Scientist: The target is a DUF5333 domain-containing protein from Tateyamaria: MRAMTMTMALILSLSAGAISAKPHLRDVPEVDGTLLAVGIADEIRKNCPAISARMVKALGVVRAVGARARALGYSDAEIDAYRKSDTEKARLRAQRDAYLAEAGATPGASDGYCRLGREEIEKGGQVGALLRMN

The starting nanobody, numbered sequentially along its chain: DVQLQESGGGLVQAGGSLRLSCAASGSLSFRGLAGWWRQAPGKEREFVARILNGLITSLADSVKGRFTISIDSAENTLALQMNRLKPEDTAVYYCFAIEEGKYWGQGTQVTVSS

Folding the sequences together gives this model.
Amino acid sequence: MRAMTMTMALILSLSAGAISAKPHLRDVPEVDGTLLAVGIADEIRKNCPAISARMVKALGVVRAVGARARALGYSDAEIDAYRKSDTEKARLRAQRDAYLAEAGATPGASDGYCRLGREEIEKGGQVGALLRMN
Amino acid sequence: DVQLQESGGGLVQAGGSLRLSCAASGSLSFRGLAGWWRQAPGKEREFVARILNGLITSLADSVKGRFTISIDSAENTLALQMNRLKPEDTAVYYCFAIEEGKYWGQGTQVTVSS
């Protein structure tokens, strides 16, 4: 898993875009994608009683994303603006909901959430790493 | 204005490989959810693979271990690498992308012969 994340980090080195400035945080996969993974995991655990969030790990992942953004040259103000942006929150929620819907997890249908949660845990990716079976 | 264009389909012998590509034009990108569905003759469209944010991937059980989904951000293309193809993989393959609406490609035929 971390090797795949490192591959995505290479995409972030878009030539340290001094000419175009560094990309907006929404275009930094290891930042934006991690927040998406957390949001997907949170929706799964809220809608599937058989699955719990790994809360300590989730907090660590969120902290590490902030630290990684700073290491990539983003200021605390840039990170805070991204995190608190209503526009970015709405975009992330829409992407989360599209992923859930495409996977067959819709409001009121806990079976879809539980099936997805089990698949994510078995797959061992970013979402599954934040979850555990009860 | 905005559209998705598949390429890379064709005829291949069982056990062979194909790489499908899906190019996005206009302001459409693969930063959101994107993926592939397929439709065999006389069957309903079925899920093949999806990728979210270039990072979170999922594949149908029938293709796990054989297919890989990826995005090339520089070329603004979505790819599906298909290895160890079987006759039952014969179908029209459609790419899709979701940003503020759902977009579908026109489809590309993949035919796997024994």

Colleague: The structures and every rise or fall in binding are computed predictions, with no measurement to confirm them.

Scientist: What does Leu55→Phe in the binder's CDR2 do?

Colleague: Predicted affinity is much higher, and this design becomes the parent for the next swap. Leucine only grazes the target's Pro29, Gly33 and Gln126. Phenylalanine packs against all three plus Glu30, and its backbone hydrogen-bonds to Gln126. The broad ring probably covers this patch better, outweighing small contact losses elsewhere.

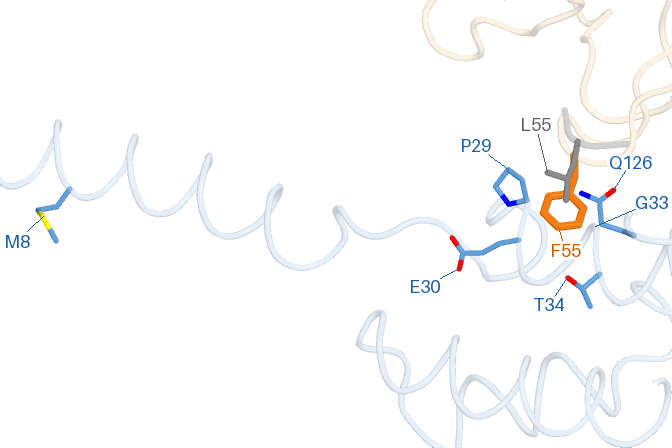
Leu55→Phe near the target's Pro29, Glu30, Gly33 and Gln126, with the old side chain gray, the new one orange and target residues blue. In every panel, a dashed line is a polar contact in that particular model; a bond that most other predictions lack is treated as absent in the text.

Scientist: And Asn53→Gly, in the same loop?

Colleague: The predicted effect is negative, so the parent stays. Asparagine hydrogen-bonds to the target's Asp32 and rests against Leu36, whereas glycine, with no side chain, just brushes Pro29. Losing those contacts may explain the drop in this background.

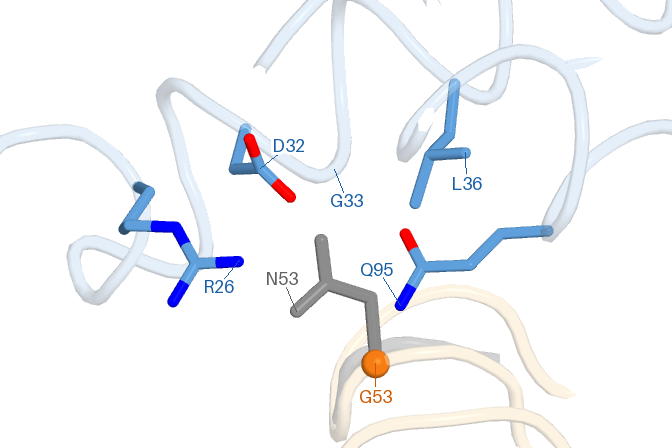
Asn53→Gly with the target's Asp32, Gly33 and Leu36.

Scientist: How about Ser58→Thr, also in CDR2?

Colleague: It is predicted to be tolerated, with essentially no change, and is not kept. Serine hardly reaches the target's Tyr99 and Lys123, while threonine hydrogen-bonds to both. Extra hydrogen bonds need not help, perhaps because they replace bonds to water.

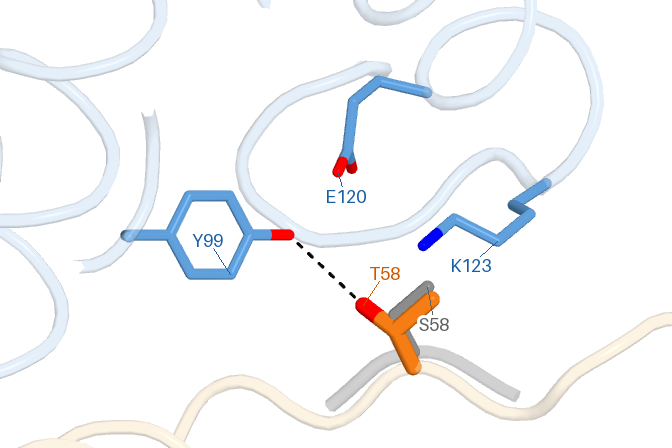
Ser58→Thr with the target's Tyr99, Glu120 and Lys123.

Scientist: What comes of Arg50→Trp + Thr57→Tyr + Ser58→Glu, all in CDR2?

Colleague: That variant is far less likely to bind, by the model, and is dropped. In the parent, Arg50 lies against the target's Tyr99 and Ala103, and Thr57's backbone bonds to Lys123. The variant has no reliable docked position, so its contacts are unknown. Two bulky rings may crowd the surface, but no single swap can be blamed.

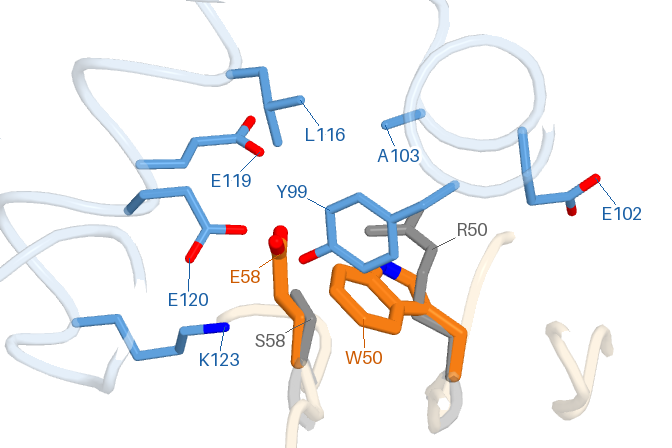
Arg50→Trp and Ser58→Glu overlaid on the parent's pose, near the target's Tyr99, Ala103 and Lys123.

Scientist: What about Arg31→Lys + Gly54→Gln + Ile98→Val, one in each CDR?

Colleague: The set is predicted to be advantageous and becomes the parent. Lys31 preserves arginine's salt bridge to the target's Asp27, position 54 still has no lasting contact, and Val98 only skims the target's Ala98. The gains appear elsewhere: the binder's Leu52 and Asn53 reach the target's Gln95, and framework Trp37 packs against its Glu102. The binder may sit a little differently, though which swap helps is unresolved.

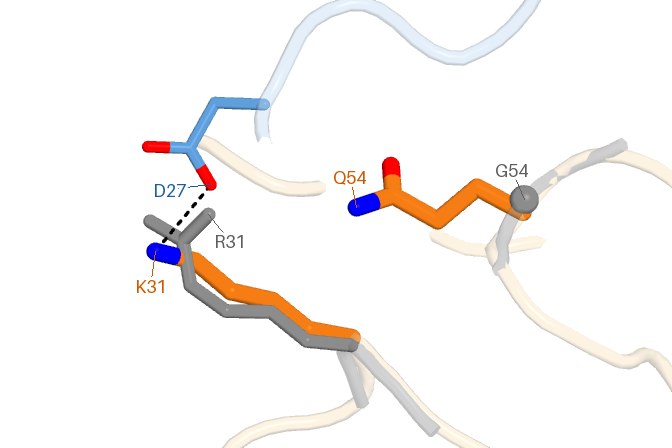
Arg31→Lys and Gly54→Gln, shown with the target's Asp27.

Scientist: What does Leu33→Val do in CDR1?

Colleague: It is predicted to bind more weakly and is set aside. Both residues contact the target's Ala98, Tyr99 and Glu102. Despite gains elsewhere, the binder loses Trp37's packing, Asn53's bond to the target's Gln95 and Phe55's contact with the target's Gly33. The shorter, branched valine may change how the neighbouring residues settle.

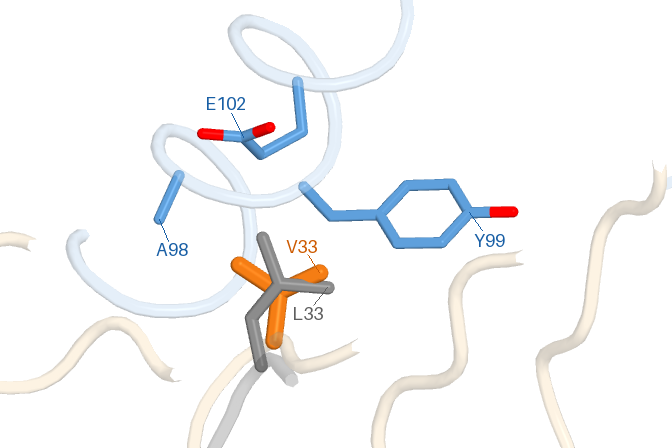
Leu33→Val with the target's Ala98, Tyr99 and Glu102.

Scientist: And Leu33→Trp + Leu52→Gln + Val98→Met?

Colleague: Predicted affinity is much lower, so the parent stands. The model cannot place this variant with confidence. Both leucines normally meet the target's Tyr99, and Leu52 also contacts its Leu36 and Gln95. Adding bulk at one and polarity at the other could spoil that largely nonpolar fit, although Met98 may contribute too.

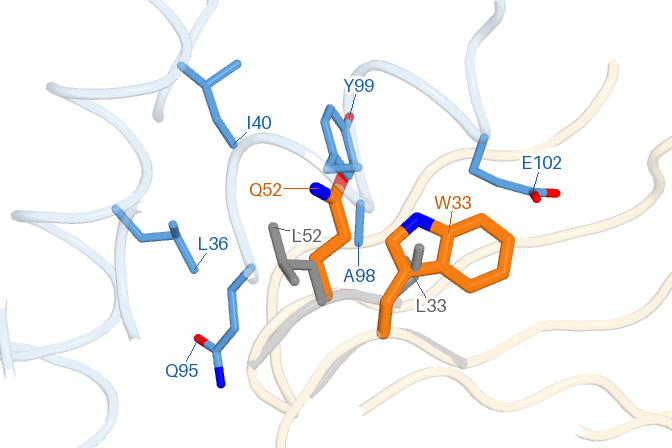
Leu52→Gln and Leu33→Trp overlaid on the parent's pose, near the target's Leu36, Gln95, Ala98 and Tyr99.

Scientist: How does Arg50→Tyr + Leu52→Ile + Phe55→Ile fare?

Colleague: It is predicted to be very damaging and is discarded. No dependable pose emerges. All three original residues pack against the target, and the swaps remove the ring at 55 while reshaping two contacts with the target's Tyr99. Staying hydrophobic at 52 and 55 does not appear sufficient in this combination.

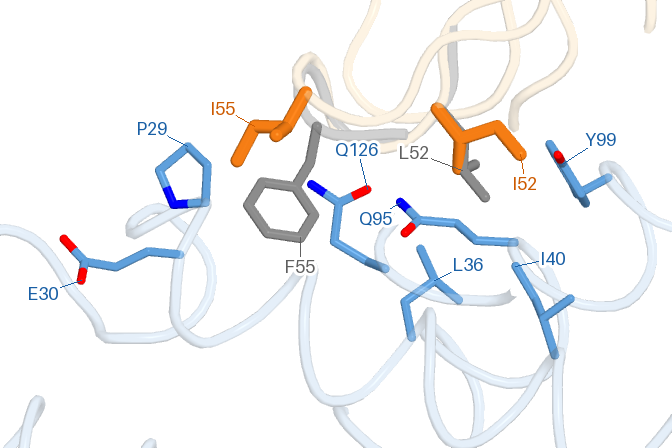
Phe55→Ile and Leu52→Ile overlaid on the parent's pose, near the target's Pro29, Leu36, Tyr99 and Gln126.

Scientist: What happens with Phe55→His alone?

Colleague: The predicted effect is strongly negative, and phenylalanine stays. Histidine still contacts the target's Pro29, Gly33 and Gln126, and hydrogen-bonds to Gln126 and Pro29's backbone. However, packing against the target's Glu30 disappears, and the binder's Ile56 loses the target's Val127. Taken with the leucine comparison, this suggests the patch prefers a large nonpolar ring.

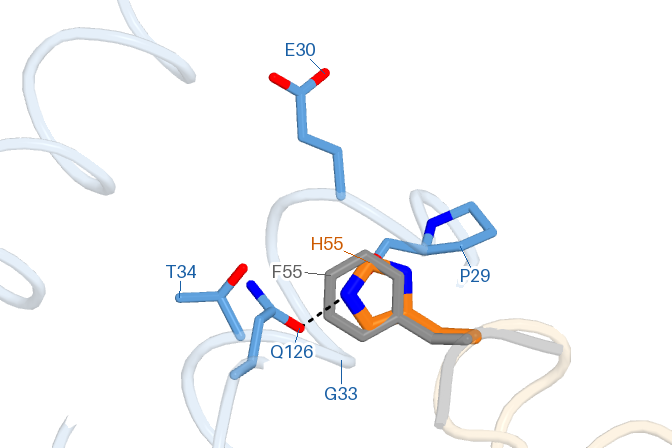
Phe55→His with the target's Pro29, Glu30, Gly33 and Gln126.

Scientist: And Asn53→Tyr + Ser58→Gly + Lys102→Arg, the third of those in CDR3?

Colleague: This design is predicted to bind much more weakly and is not adopted. Tyr53 keeps the bond to the target's Asp32, loses the one to Gln95 and spreads onto Pro29 and Gly33. Meanwhile the binder's Phe55 loses the target's Pro29 and Glu30, so the rings may compete. Gly58 also gives up the bonds serine makes in this parent to the target's Tyr99 and Lys123. Arg102 retains the salt bridge to the target's Glu102.

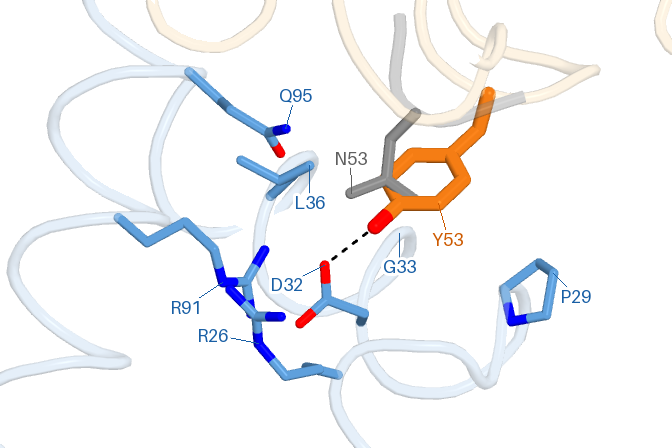
Asn53→Tyr with the target's Pro29, Asp32, Gly33 and Leu36.

Scientist: What about Arg50→Ile + Asn53→Gln + Lys102→Arg?

Colleague: Predicted affinity falls sharply, leaving the parent in place. Ile50 still meets the target's Tyr99 and Ala103, Gln53 keeps both hydrogen bonds, and Arg102 keeps the salt bridge. The binder's Phe55 loses the target's Glu30 and Ile56 loses Val127, but other contacts form. The contacts do not explain so large a drop.

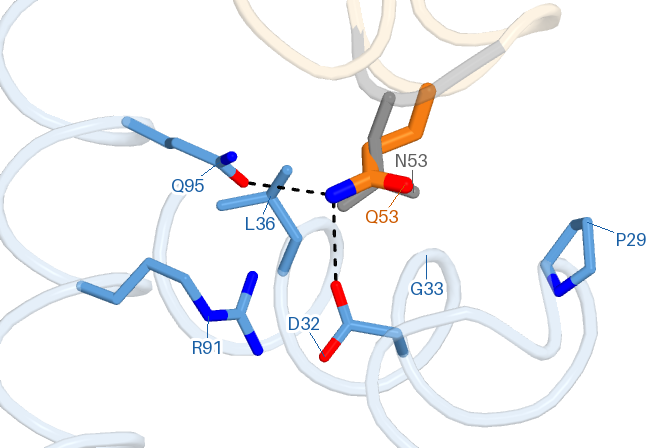
Asn53→Gln with the target's Asp32, Leu36 and Gln95.

Scientist: And Asn53→Gln + Thr57→Lys + Lys102→His?

Colleague: By the model, it is much less likely to bind, so it is rejected. Positions 53 and 57 keep their contacts, but His102, shorter than lysine and mostly uncharged, loses the salt bridge to the target's Glu102. That is a plausible cost, though the binder's Arg50 picks up a bridge to the same glutamate and the swaps are not separated.

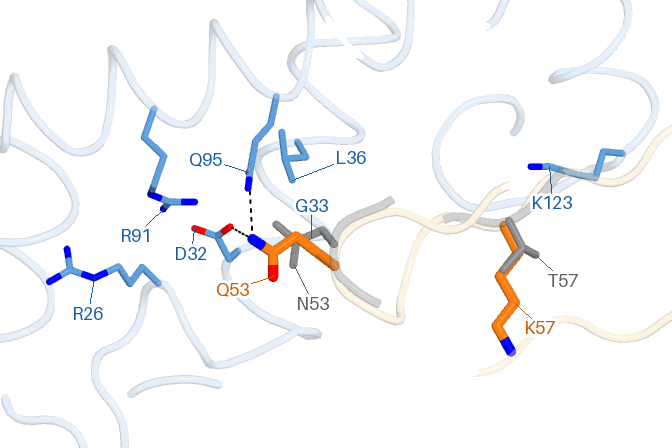
Asn53→Gln and Thr57→Lys with the target's Asp32, Gln95 and Lys123.

Scientist: What does Asn53→Gly + Ser58→Thr + Glu100→Gly give?

Colleague: It is predicted to bind more tightly and takes over as the parent. Gly53 gives up the bonds to the target's Asp32 and Gln95, Thr58 matches serine's bonds to Tyr99 and Lys123, and CDR3 position 100 has no stable contact either way. Removing a negative charge might suit this acidic target, but the contacts show no cause. On an earlier parent, Gly53 alone lowers predicted affinity and Thr58 is neutral, so the credit belongs to the combination in this background.

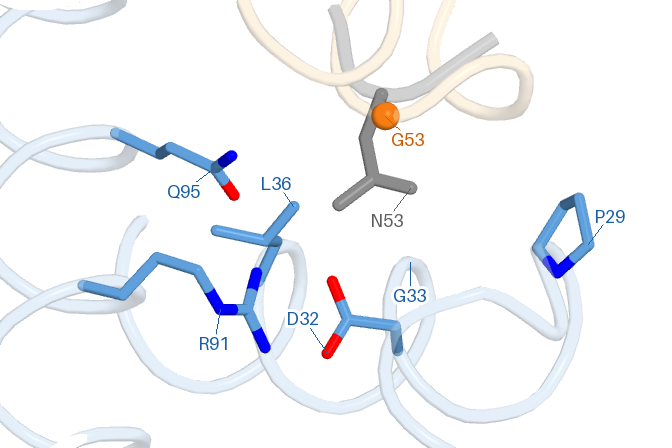
Asn53→Gly with the target's Pro29, Asp32, Leu36 and Gln95.

Scientist: How about Lys102→Tyr by itself?

Colleague: The swap is predicted to be highly damaging, so lysine remains. Tyrosine replaces the salt bridge to the target's Glu102 with a hydrogen bond, and the binder's Phe55 loses its backbone bond to the target's Gln126. A neutral hydroxyl seems a poor substitute for a positive charge here.

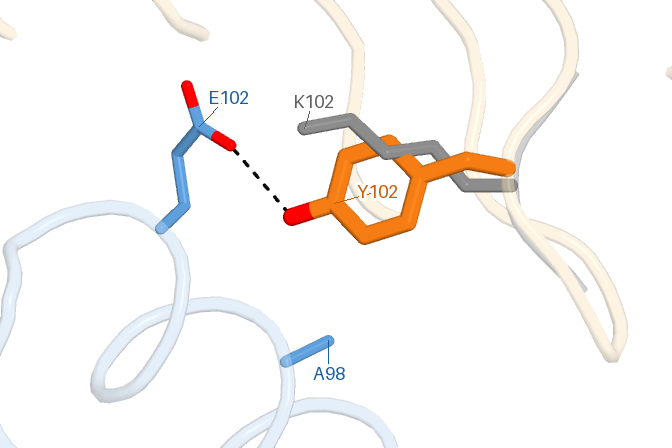
Lys102→Tyr with the target's Ala98 and Glu102.

Scientist: And Leu52→Ile + Gly53→Pro + Phe96→Tyr?

Colleague: Predicted affinity is far lower, and the parent is unchanged. The model finds no convincing arrangement for the complex. Isoleucine and proline could constrain CDR2 where Leu52 meets the target's Leu36, Gln95 and Tyr99, while Tyr96 adds a hydroxyl to a CDR3 ring that rests on the target's Glu102. Any of these could matter.

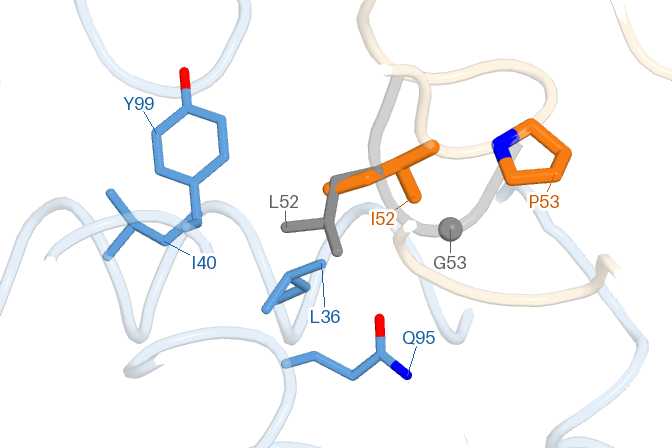
Leu52→Ile and Gly53→Pro overlaid on the parent's pose, near the target's Leu36, Gln95 and Tyr99.

Scientist: What is the result of Leu33→Ile + Phe55→Leu + Thr58→Asn?

Colleague: The predicted effect is heavily negative, and none is carried forward. The pose is too uncertain to read new contacts. Undoing the favorable phenylalanine swap is a likely contributor, but the other two also alter residues that touch the target's Tyr99.

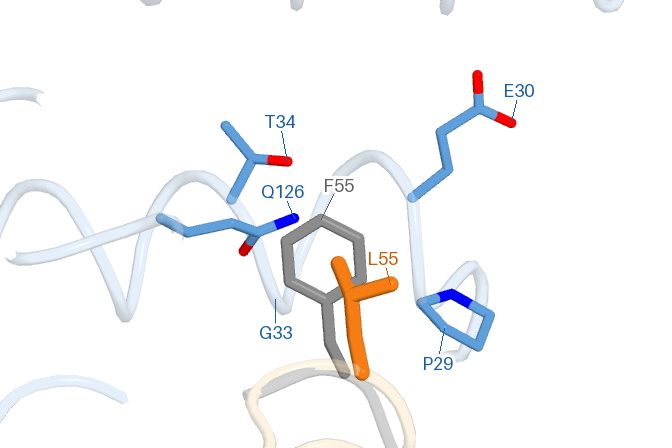
Phe55→Leu with the target's Pro29, Glu30, Gly33 and Gln126.

Scientist: What does Thr57→Trp do?

Colleague: It is predicted to bind far more weakly, so threonine stays. The backbone bond to the target's Lys123 survives, but tryptophan adds no contact of its own. The binder's Phe55 loses its packing on the target's Glu30 and Gly33 and its bond to Gln126, suggesting that bulk here disturbs the loop.

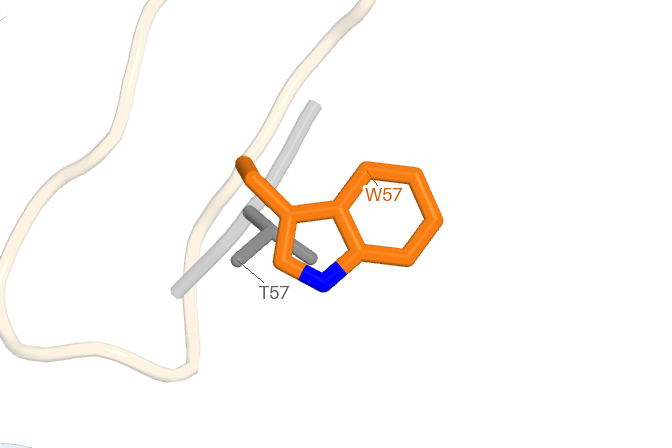
Thr57→Trp, with no target residue near enough to be drawn.

Scientist: And Lys31→Asn + Thr58→Gln + Val98→Ile?

Colleague: It is much less likely to bind, according to the model, and is not kept. Asn31 trades the salt bridge to the target's Asp27 for a backbone bond to Gln95. Gln58 still bonds to the target's Tyr99 but exchanges Lys123 for Glu119. Ile98 packs against the target's Ala98, yet Phe55 loses its bond to the target's Gln126. The lost charge pair may matter, but it is not isolated.

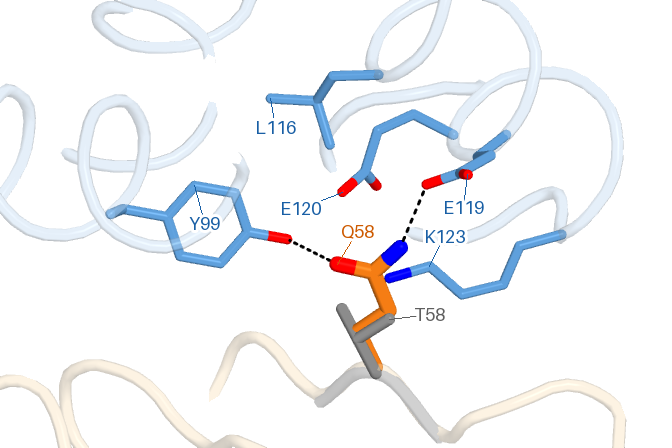
Thr58→Gln with the target's Tyr99, Glu119 and Lys123.

Scientist: Which design is best overall?

Colleague: The one carrying Arg31→Lys + Asn53→Gly + Gly54→Gln + Leu55→Phe + Ser58→Thr + Ile98→Val + Glu100→Gly. Its predicted affinity is much higher than the starting design's, and its interface is modelled confidently.

Its sequence is: DVQLQESGGGLVQAGGSLRLSCAASGSLSFKGLAGWWRQAPGKEREFVARILGQFITTLADSVKGRFTISIDSAENTLALQMNRLKPEDTAVYYCFAVEGGKYWGQGTQVTVSS

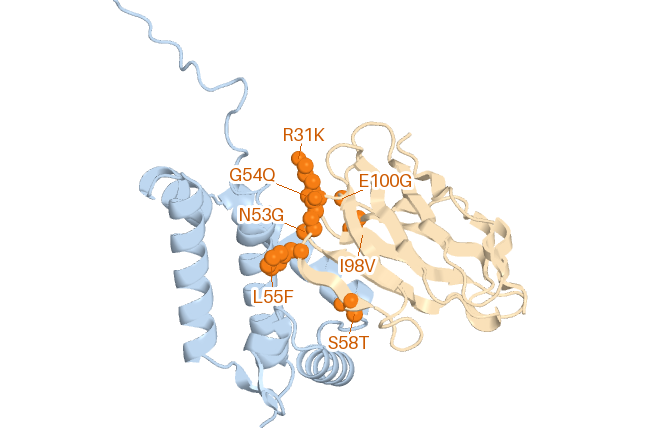
The whole final complex, with the target pale blue, the binder pale orange and side chains that differ from the start as orange spheres.

Scientist: So what does this target want from a binder?

Colleague: The predictions favor a large nonpolar ring at binder position 55, covering the target's Pro29, Glu30, Gly33 and Gln126. Around the target's Tyr99, they favor keeping Leu33, Arg50, Leu52 and Ile56, with serine or threonine at 58 for hydrogen bonding. The evidence for Leu33 is direct, while 50 and 52 change only in combinations and 56 is never varied.

Positive side chains appear to suit binder positions 31 and 102, pairing with the target's Asp27 and Glu102, and the binder's Trp37 and Phe96 also rest against that glutamate. Position 57 bonds through its backbone and seems best kept small, while glycine's effect at 53 depends on context.

The predictions argue against leucine or histidine at 55, valine at 33, tryptophan at 57 and tyrosine at 102. They also caution against changing several packing residues at once, or adding contacts at the expense of Phe55's fit.